Side-chain swaps in a minibinder against a Parasutterella single-stranded DNA-binding protein

The surface that the binder covers is formed mostly by β-strands, with an adjoining loop, and mixes aromatic, aliphatic and charged side chains. It belongs to a single-stranded DNA-binding protein from Parasutterella, and the sequence used may represent one domain. The binder is a helical miniprotein of 79 residues. All structures and effects on binding described here are predicted by computer, not measured in a laboratory.

Target sequence: MPSVNKVFILGALGRDPETRFTNTNLQITSFSVATSTFRKGEDGERKEETEWHRITCIGRTAEVAQTYLSKGSKVFIEGHLRTRKWENKEGKTQYSTEIVADNLQLLDKKSDRPAQAKQAAPAEEPYEGNPEDIPF

Starting binder sequence: DNYYYSEYVEEMLEDLGLLLDYLEEKVEETGSEELRRMYETARRYYEYYKKNPEYVTEEDLMELLRYMIQIIQMARQQQ

A model of the two together, with the target as the first chain:
């Protein structure tokens, strides 16, 4: 049965990535990427809407992310959505949706850019639960 | 208007330029004449927008981005 689950994200990291290893030594690196859109107000007022995307990298992609990405890095990601089910301390079912990166490209060419200082550092990212006990 | 679309357009064009540099490398790796022509078309639109940013709309940028994504996907299928 045909299906499509594909996501592209072009945006900047809000913090340094976090890396963990499974019991089988598979590397998992996670980070959040901000994207922003602007809506036109009829009064000319600018309304910025920022969305945070949880990115999970596994294996070789995780190694690249850990090595080369930091707060403010600009990335182009091709991946797919994955939703995980878990229970909080109160026994209530929770759902967390993330993007699993299939391809990751760092876009900054630092030596050729006067820094207009990567003003892309996003303001804040939302607090996240503790979702990292996935063996995959 | 400088508050709403001018800064957005300029920032997006900078990012698309970086993505276009990456795209050039990937297209060259394929050796595909079709992909090279598509890349050259994307580059031509990009250069026009870069020269005339005050006339560029968000939809123009999204159309260019979608075209560049198409090229990337085709290049990966030819690996």
């Amino acid at each position: 049965m045909p299906s499509v689950n594909k996501v592209f994200i072009l945006g900047a990291l809000g913090r340094d990535p976090e890396t963990r290893f499974t019991n089988t030594n598979l590397q998992i690196t996670s980070f959040s990427v901000a994207t922003s859109t602007f809506r036109k107000g009829e009064d000319g007022e600018r309304k910025e809407e920022t969305e945070w995307h949880r990115i999970t990298c596994i294996g070789r992609t995780a190694e690249v992310a850990q090595t080369y990405l930091s707060k403010g890095s600009k990335v182009f990601i091709e991946g797919h959505l994955r939703t995980r089910k878990w229970e909080n301390k109160e026994g209530k079912t929770q759902y967390s949706t993330e993007i699993v990166a299939d391809n990751l490209q760092l876009l900054d060419k630092k030596s050729d850019r006067p820094a207009q200082a990567k003003q892309a550092a996003p303001a804040e990212e939302p607090y996240e639960g503790n979702p990292e006990d996935i063996p995959f | 208007d400088n508050y709403y679309y001018s800064e957005y357009v300029e920032e997006m064009l900078e990012d698309l330029g970086l993505l276009l540099d990456y795209l050039e490398e990937k297209v060259e790796e394929t050796g595909s004449e079709e992909l090279r022509r598509m890349y050259e078309t994307a580059r031509r639109y990009y250069e026009y927008y870069k020269k005339n940013p005050e006339y560029v709309t968000e939809e123009d940028l999204m159309e260019l981005l979608r075209y560049m994504i198409q090229i990337i996907q085709m290049a990966r299928q030819q690996q």

The starting design has no dependable predicted position on the target. Each round applies swaps to the incumbent, the best design so far, and compares the result with it. Swaps always refer to binder residues.

Round 1. On this prediction, E14D+D15L would make binding stronger. The binder now settles into a defined position, with Leu15 of helix 1 against target Leu10 and Lys74, while Asp14 makes no lasting contact. Leucine plausibly suits the nonpolar surface of Leu10 and the hydrocarbon stem of Lys74 better than aspartate does, although this round cannot separate the swaps. Both are carried forward.

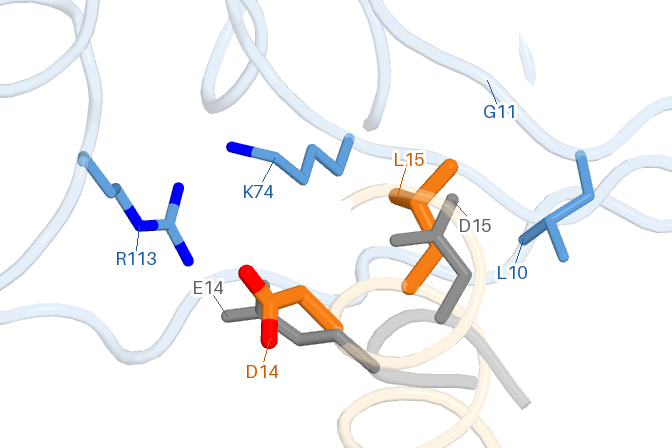
E14D+D15L near target Leu10, Gly11 and Lys74, with old side chains in gray, new ones in orange and target residues in blue. Each close-up shows one of several predicted models, with close polar atoms joined by dashes; the description keeps to bonds found in a majority of the models.

Round 2. The modelled interface after L19Y is plausibly far less stable. Leu19, in helix 1, rests against target Phe76; with tyrosine there, the binder cannot be placed reliably. The larger ring and its hydroxyl may not fit the space that leucine fills. The incumbent keeps Leu19.

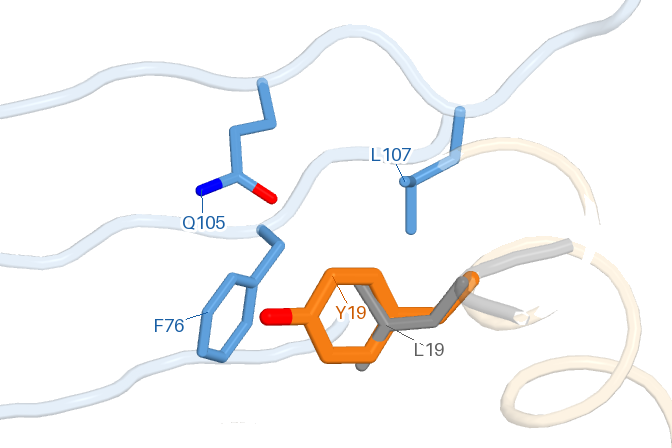
L19Y near target Phe76, Gln105 and Leu107.

Round 3. The predicted outcome of L15D is a loss of binding to the target. Restoring aspartate replaces the leucine that meets target Leu10 and Lys74, and the binding position becomes uncertain again. Asp14 is still present, so the gain in round 1 depends on Leu15, which stays. Nonpolar contact seems more useful here than a negative charge near the lysine.

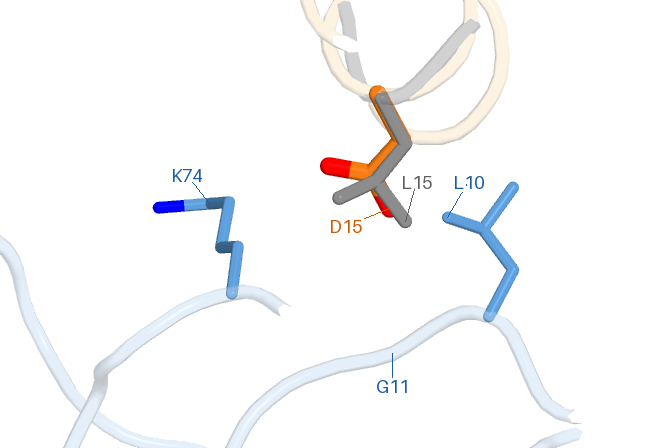
L15D overlaid on the earlier design's pose, with target Leu10, Gly11 and Lys74.

Round 4. L15I+I72A is predicted to make binding much weaker. In the incumbent, Leu15 meets target Leu10 and Lys74, and Ile72 of helix 3 meets target Phe76. The variant has no well-defined placement. Isoleucine branches closer to the backbone than leucine and alanine has little reach, so either swap could spoil the fit. Neither is kept.

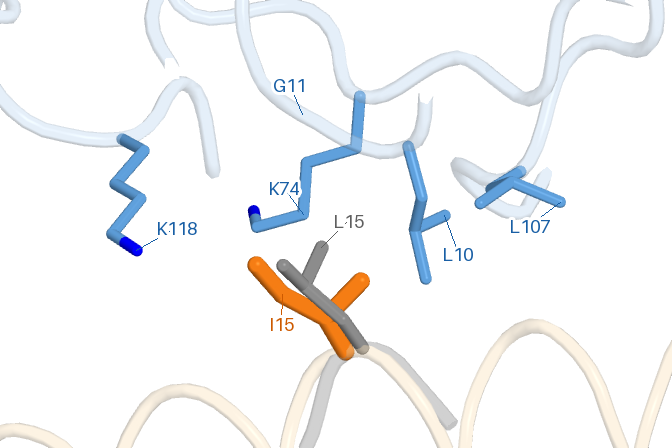
L15I near target Leu10, Gly11, Lys74 and Leu107.

Round 5. The computed interface after L65F is plausibly more stable. Leu65, in helix 3, only grazes target Leu10, whereas phenylalanine reaches target Phe8, Leu10 and Phe76. The broad ring appears to fill space over this hydrophobic patch that leucine leaves open. Phe65 joins the incumbent.

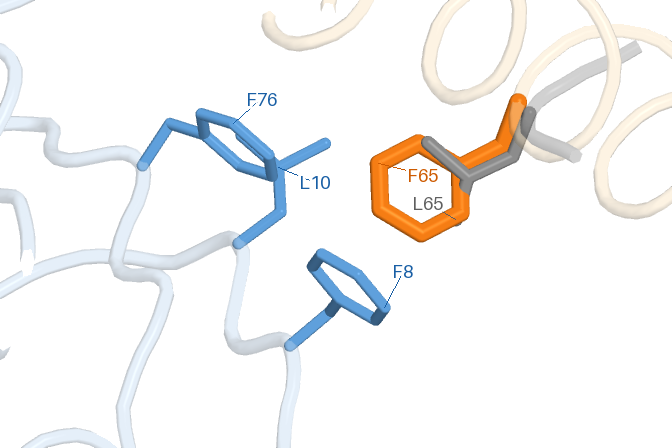
L65F near target Phe8, Leu10 and Phe76.

Round 6. The expected outcome of Y8F is no real change in binding. Binder Tyr8, in helix 1, lies against target Phe38; phenylalanine keeps that contact and adds target Ser36. Binder Glu58 also gains a hydrogen bond to the Phe38 backbone. These additions bring no clear benefit, and the incumbent retains Tyr8.

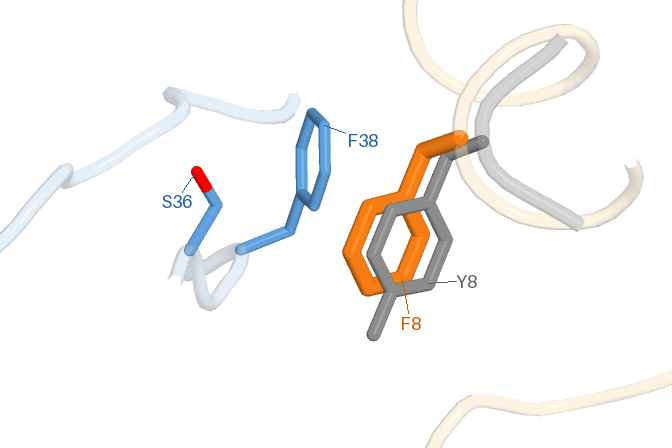
Y8F near target Ser36 and Phe38.

Round 7. On this prediction, Y4E+S6V would strengthen binding. Early in helix 1, Glu4 sits more fully against target Phe38 than Tyr4 does, while position 6 has no consistent contact as serine or valine. Binder Glu58 gains the hydrogen bond to the Phe38 backbone, but that bond accompanies no improvement in round 6. The contacts do not settle which swap helps, and both are carried forward.

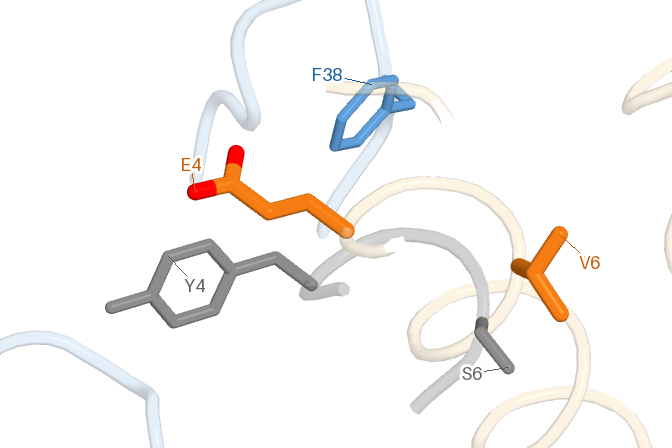
Y4E+S6V with target Phe38.

Round 8. The predicted interface after E4Q+L18I is plausibly much less stable. Gln4 only brushes target Phe38, where Glu4 makes fuller contact. Further along helix 1, Leu18 touches target Lys74 and Leu107, but isoleucine retains only Leu107. Binder Phe65 also loses target Phe8. Two conservative swaps thus seem to loosen several parts of the interface, and both are discarded.

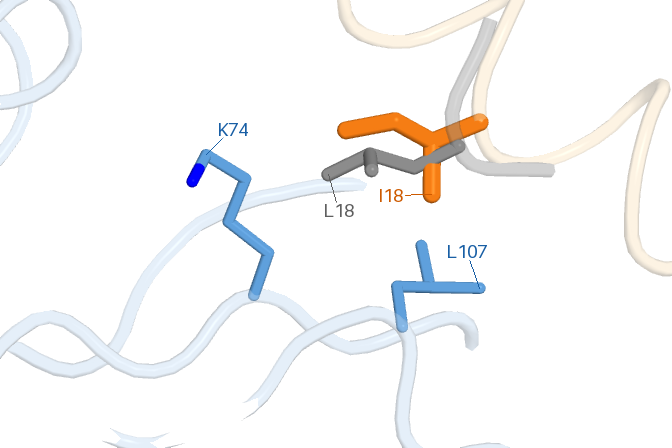
L18I near target Lys74 and Leu107.

Round 9. The modelled outcome of E58F+F65L is a large loss of binding. Glu58, in helix 3, lies against target Phe38 and hydrogen-bonds to its backbone; phenylalanine cannot form that bond and contacts target Thr37 instead. Leu65 gives up the ring's contacts with target Phe8 and Phe76 and scarcely reaches Leu10. Round 5 suggests that this reversal explains part of the loss. The incumbent stands.

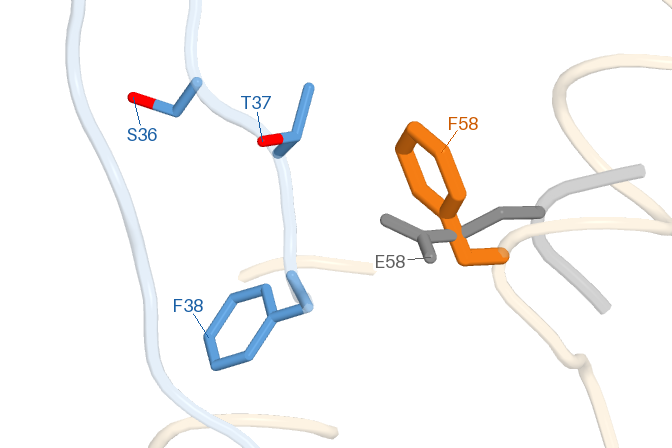
E58F near target Ser36, Thr37 and Phe38.

Round 10. L16F+I69A is expected to make binding weaker. Position 16, in helix 1, contacts target Leu10 as either residue. In helix 3, Ile69 spans target Phe8 and Phe76, while alanine retains only a glancing contact with Phe8. Binder Gln73 gains a hydrogen bond to target Glu78, apparently too little to compensate. Lost hydrophobic contact is a likely cause, though Phe16 may contribute. Neither swap is adopted.

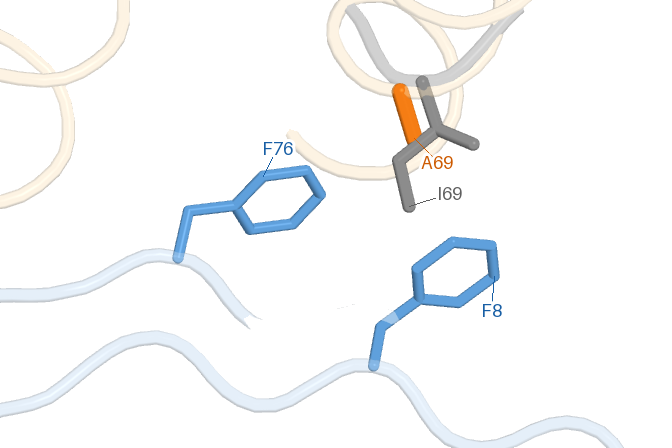
I69A near target Phe8 and Phe76.

Round 11. The interface after M12Q is plausibly more stable in the prediction. Position 12, in helix 1, trades a marginal contact with target Leu10 for one with target Ser36. Elsewhere, binder Tyr8 gains contact with target Glu48, binder Glu11 comes near the like charge of that same residue, and binder Phe65 loses target Phe8. These mixed changes do not clearly explain the gain, though a small shift in seating may contribute. Gln12 enters the incumbent.

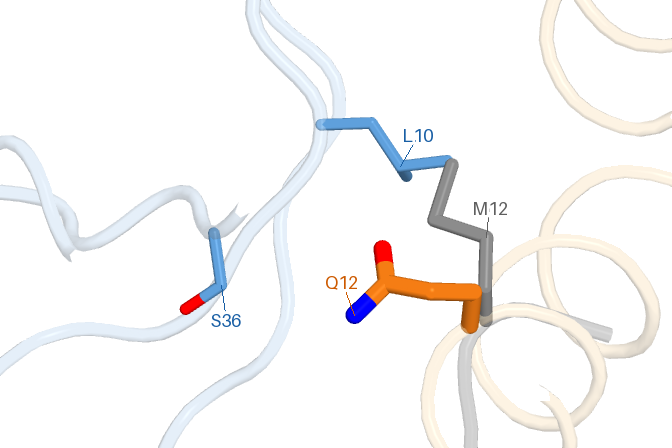
M12Q near target Leu10 and Ser36.

Round 12. The computed outcome of E25R is no real change in binding. Neither glutamate nor arginine at this helix 1 position makes a persistent contact with the target, which probably explains why reversing the charge matters so little. Glu25 remains.

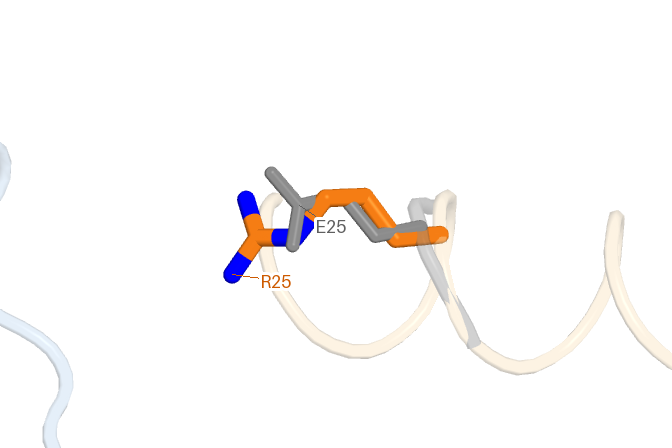
E25R, with no target residue close enough to be drawn.

Round 13. On this prediction, L18F+Y22S would weaken binding. Phe18 preserves leucine's contacts with target Lys74 and Leu107. Tyr22, also in helix 1, lies against target Gln105, and serine replaces that contact with a hydrogen bond. Binder Leu19 gains target Leu10, but binder Arg76 loses both its contact and its hydrogen bond with target Asn103. The new bond may be a poor exchange for these losses, and the incumbent is unchanged.

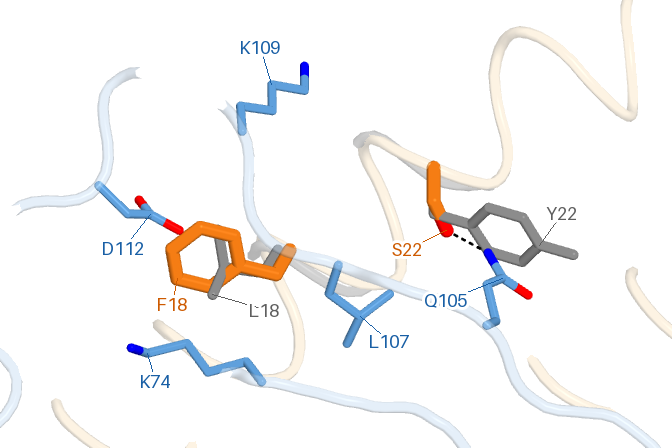
L18F+Y22S near target Lys74, Gln105, Leu107 and Lys109.

Round 14. The modelled interface after L19K+Y22S is plausibly far less stable. The swaps replace the leucine on target Phe76 and the tyrosine on target Gln105, and no reliable placement remains. Ser22 is compatible with a defined position in round 13, which casts suspicion on placing a charged lysine against Phe76, although that swap is not tested alone. Both are dropped.

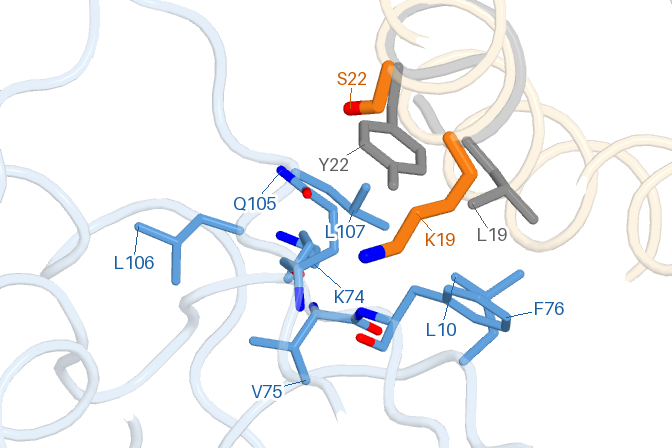
L19K+Y22S overlaid on the earlier design's pose, with target Leu10, Lys74, Phe76, Gln105 and Leu107.

Round 15. The predicted outcome of Y5R+R76H is a loss of binding. In helix 1, Arg5 keeps tyrosine's contacts with target Phe38 and Arg46 but puts a positive charge beside the latter. In helix 3, Arg76 forms a salt bridge with target Glu78 and touches and hydrogen-bonds to target Asn103; the shorter histidine offers only a hydrogen bond to Glu78. Binder Leu15 and Leu16 also lose target Gly11 and Leu10, respectively. Both swaps plausibly worsen the charge match, and neither is retained.

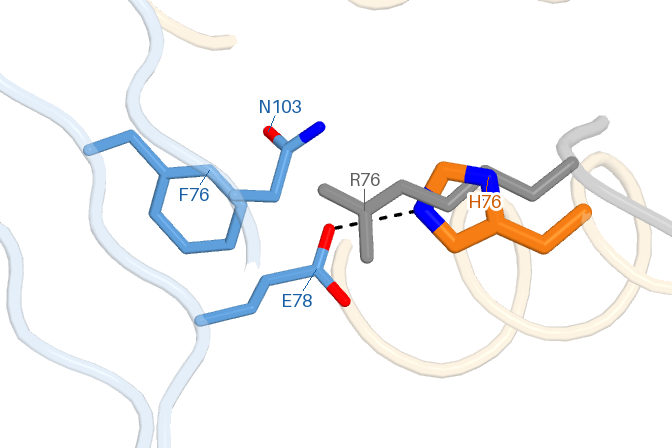
R76H near target Phe76, Glu78 and Asn103.

Round 16. Y5L+Y8W is predicted to leave binding about the same. Leu5 keeps target Phe38 but loses Arg46. Like Tyr8, Trp8 covers target Ser36, Thr37, Phe38 and Glu48, and it hydrogen-bonds to Ser36, where tyrosine bonds to the backbone. Binder Glu58 loses its contact and hydrogen bond with Phe38. This region seems tolerant, though opposing effects could cancel. The incumbent keeps both tyrosines.

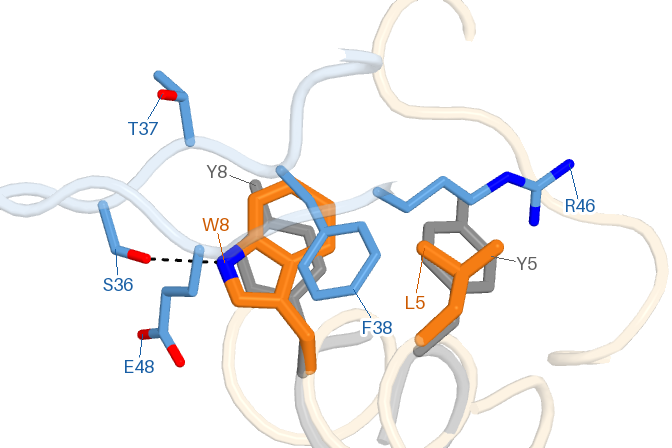
Y5L+Y8W near target Ser36, Thr37, Phe38, Arg46 and Glu48.

Round 17. The computed interface after Y8F, now applied to the updated incumbent, is plausibly as stable as before. Phenylalanine loses the hydrogen bond to the target Ser36 backbone but still covers target Ser36, Thr37, Phe38 and Glu48. As in round 6, the hydroxyl appears dispensable. Tyr8 stays.

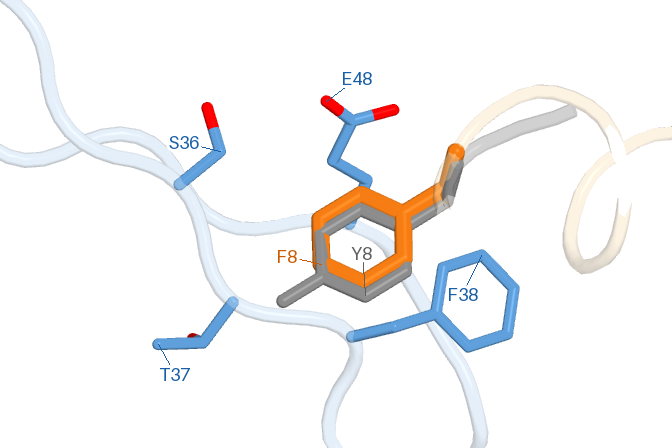
Y8F near target Ser36, Thr37, Phe38 and Glu48.

Round 18. The expected outcome of Y8S+I69Y is a large loss of binding. Of tyrosine's partners, Ser8 retains only target Phe38. Tyr69 keeps isoleucine's contacts with target Phe8 and Phe76 and also reaches and hydrogen-bonds to target Glu78. Binder Phe65 trades target Leu10 for Phe8, binder Ile72 loses target Phe76, and binder Arg76 sits less closely against target Asn103. Removing one ring may leave a gap while adding the other unsettles helix 3. Neither swap is kept.

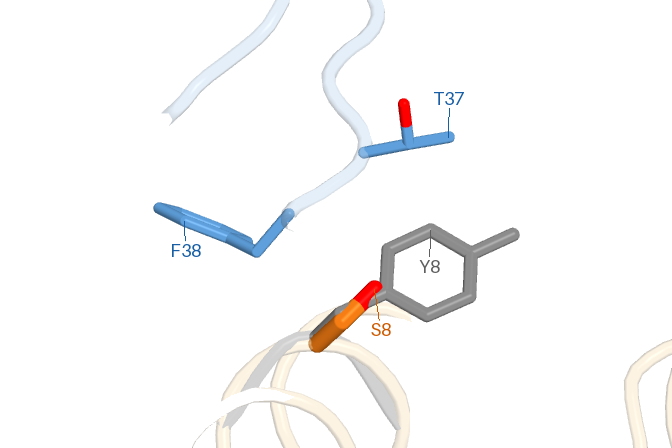
Y8S near target Thr37 and Phe38, with the old binder overlaid on the new pose.

Round 19. On this prediction, Q12I+F65L would make binding much weaker. Position 12 loses its light contact with target Ser36, and position 65 no longer holds target Leu10 or Phe76. Binder Tyr8, Leu15 and Leu16 also lose target Glu48, Gly11 and Leu10, respectively. The result is consistent with the preference for phenylalanine in round 5, though Ile12 may add to the loss. The incumbent is retained.

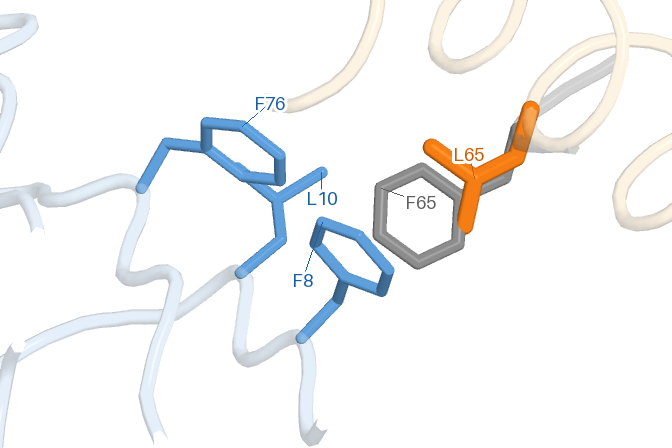
F65L near target Phe8, Leu10 and Phe76.

The best design overall is the incumbent from round 11, carrying Y4E+S6V+M12Q+E14D+D15L+L65F. It is predicted to bind far better than the starting design, through a confidently modelled interface on helices 1 and 3.

Final binder sequence: DNYEYVEYVEEQLDLLGLLLDYLEEKVEETGSEELRRMYETARRYYEYYKKNPEYVTEEDLMELFRYMIQIIQMARQQQ

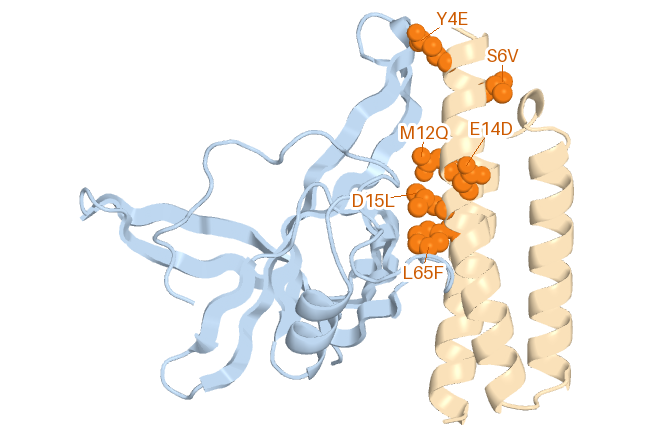
The whole final complex, with the target in pale blue, the binder in pale orange and side chains that differ from the start as orange spheres.

The predictions favor a binder that covers target Phe8, Leu10 and Phe76, and the stem of Lys74, with closely fitted nonpolar side chains. Single swaps support leucine at binder positions 15 and 19 and phenylalanine at 65. Binder Leu16, Ile69 and Ile72 complete this patch, with Leu18 extending it to target Leu107, although their evidence comes only from paired swaps.

Around target Ser36, Thr37, Phe38 and Glu48, the predictions favor an aromatic ring at binder position 8, with or without a hydroxyl. Glutamine is preferred to methionine at position 12, for unclear reasons. At the other end, the favored arrangement has binder Tyr22 against target Gln105 and a long, positive side chain, binder Arg76, reaching target Glu78 and Asn103.

The predictions argue against aspartate at binder position 15, tyrosine at 19 and leucine at 65. More tentatively, they disfavor lysine at 19, very small side chains at 8, 22, 69 or 72, and a positive charge beside target Arg46. An added hydrogen bond is no assurance of better predicted binding, particularly when side-chain packing is lost along with it.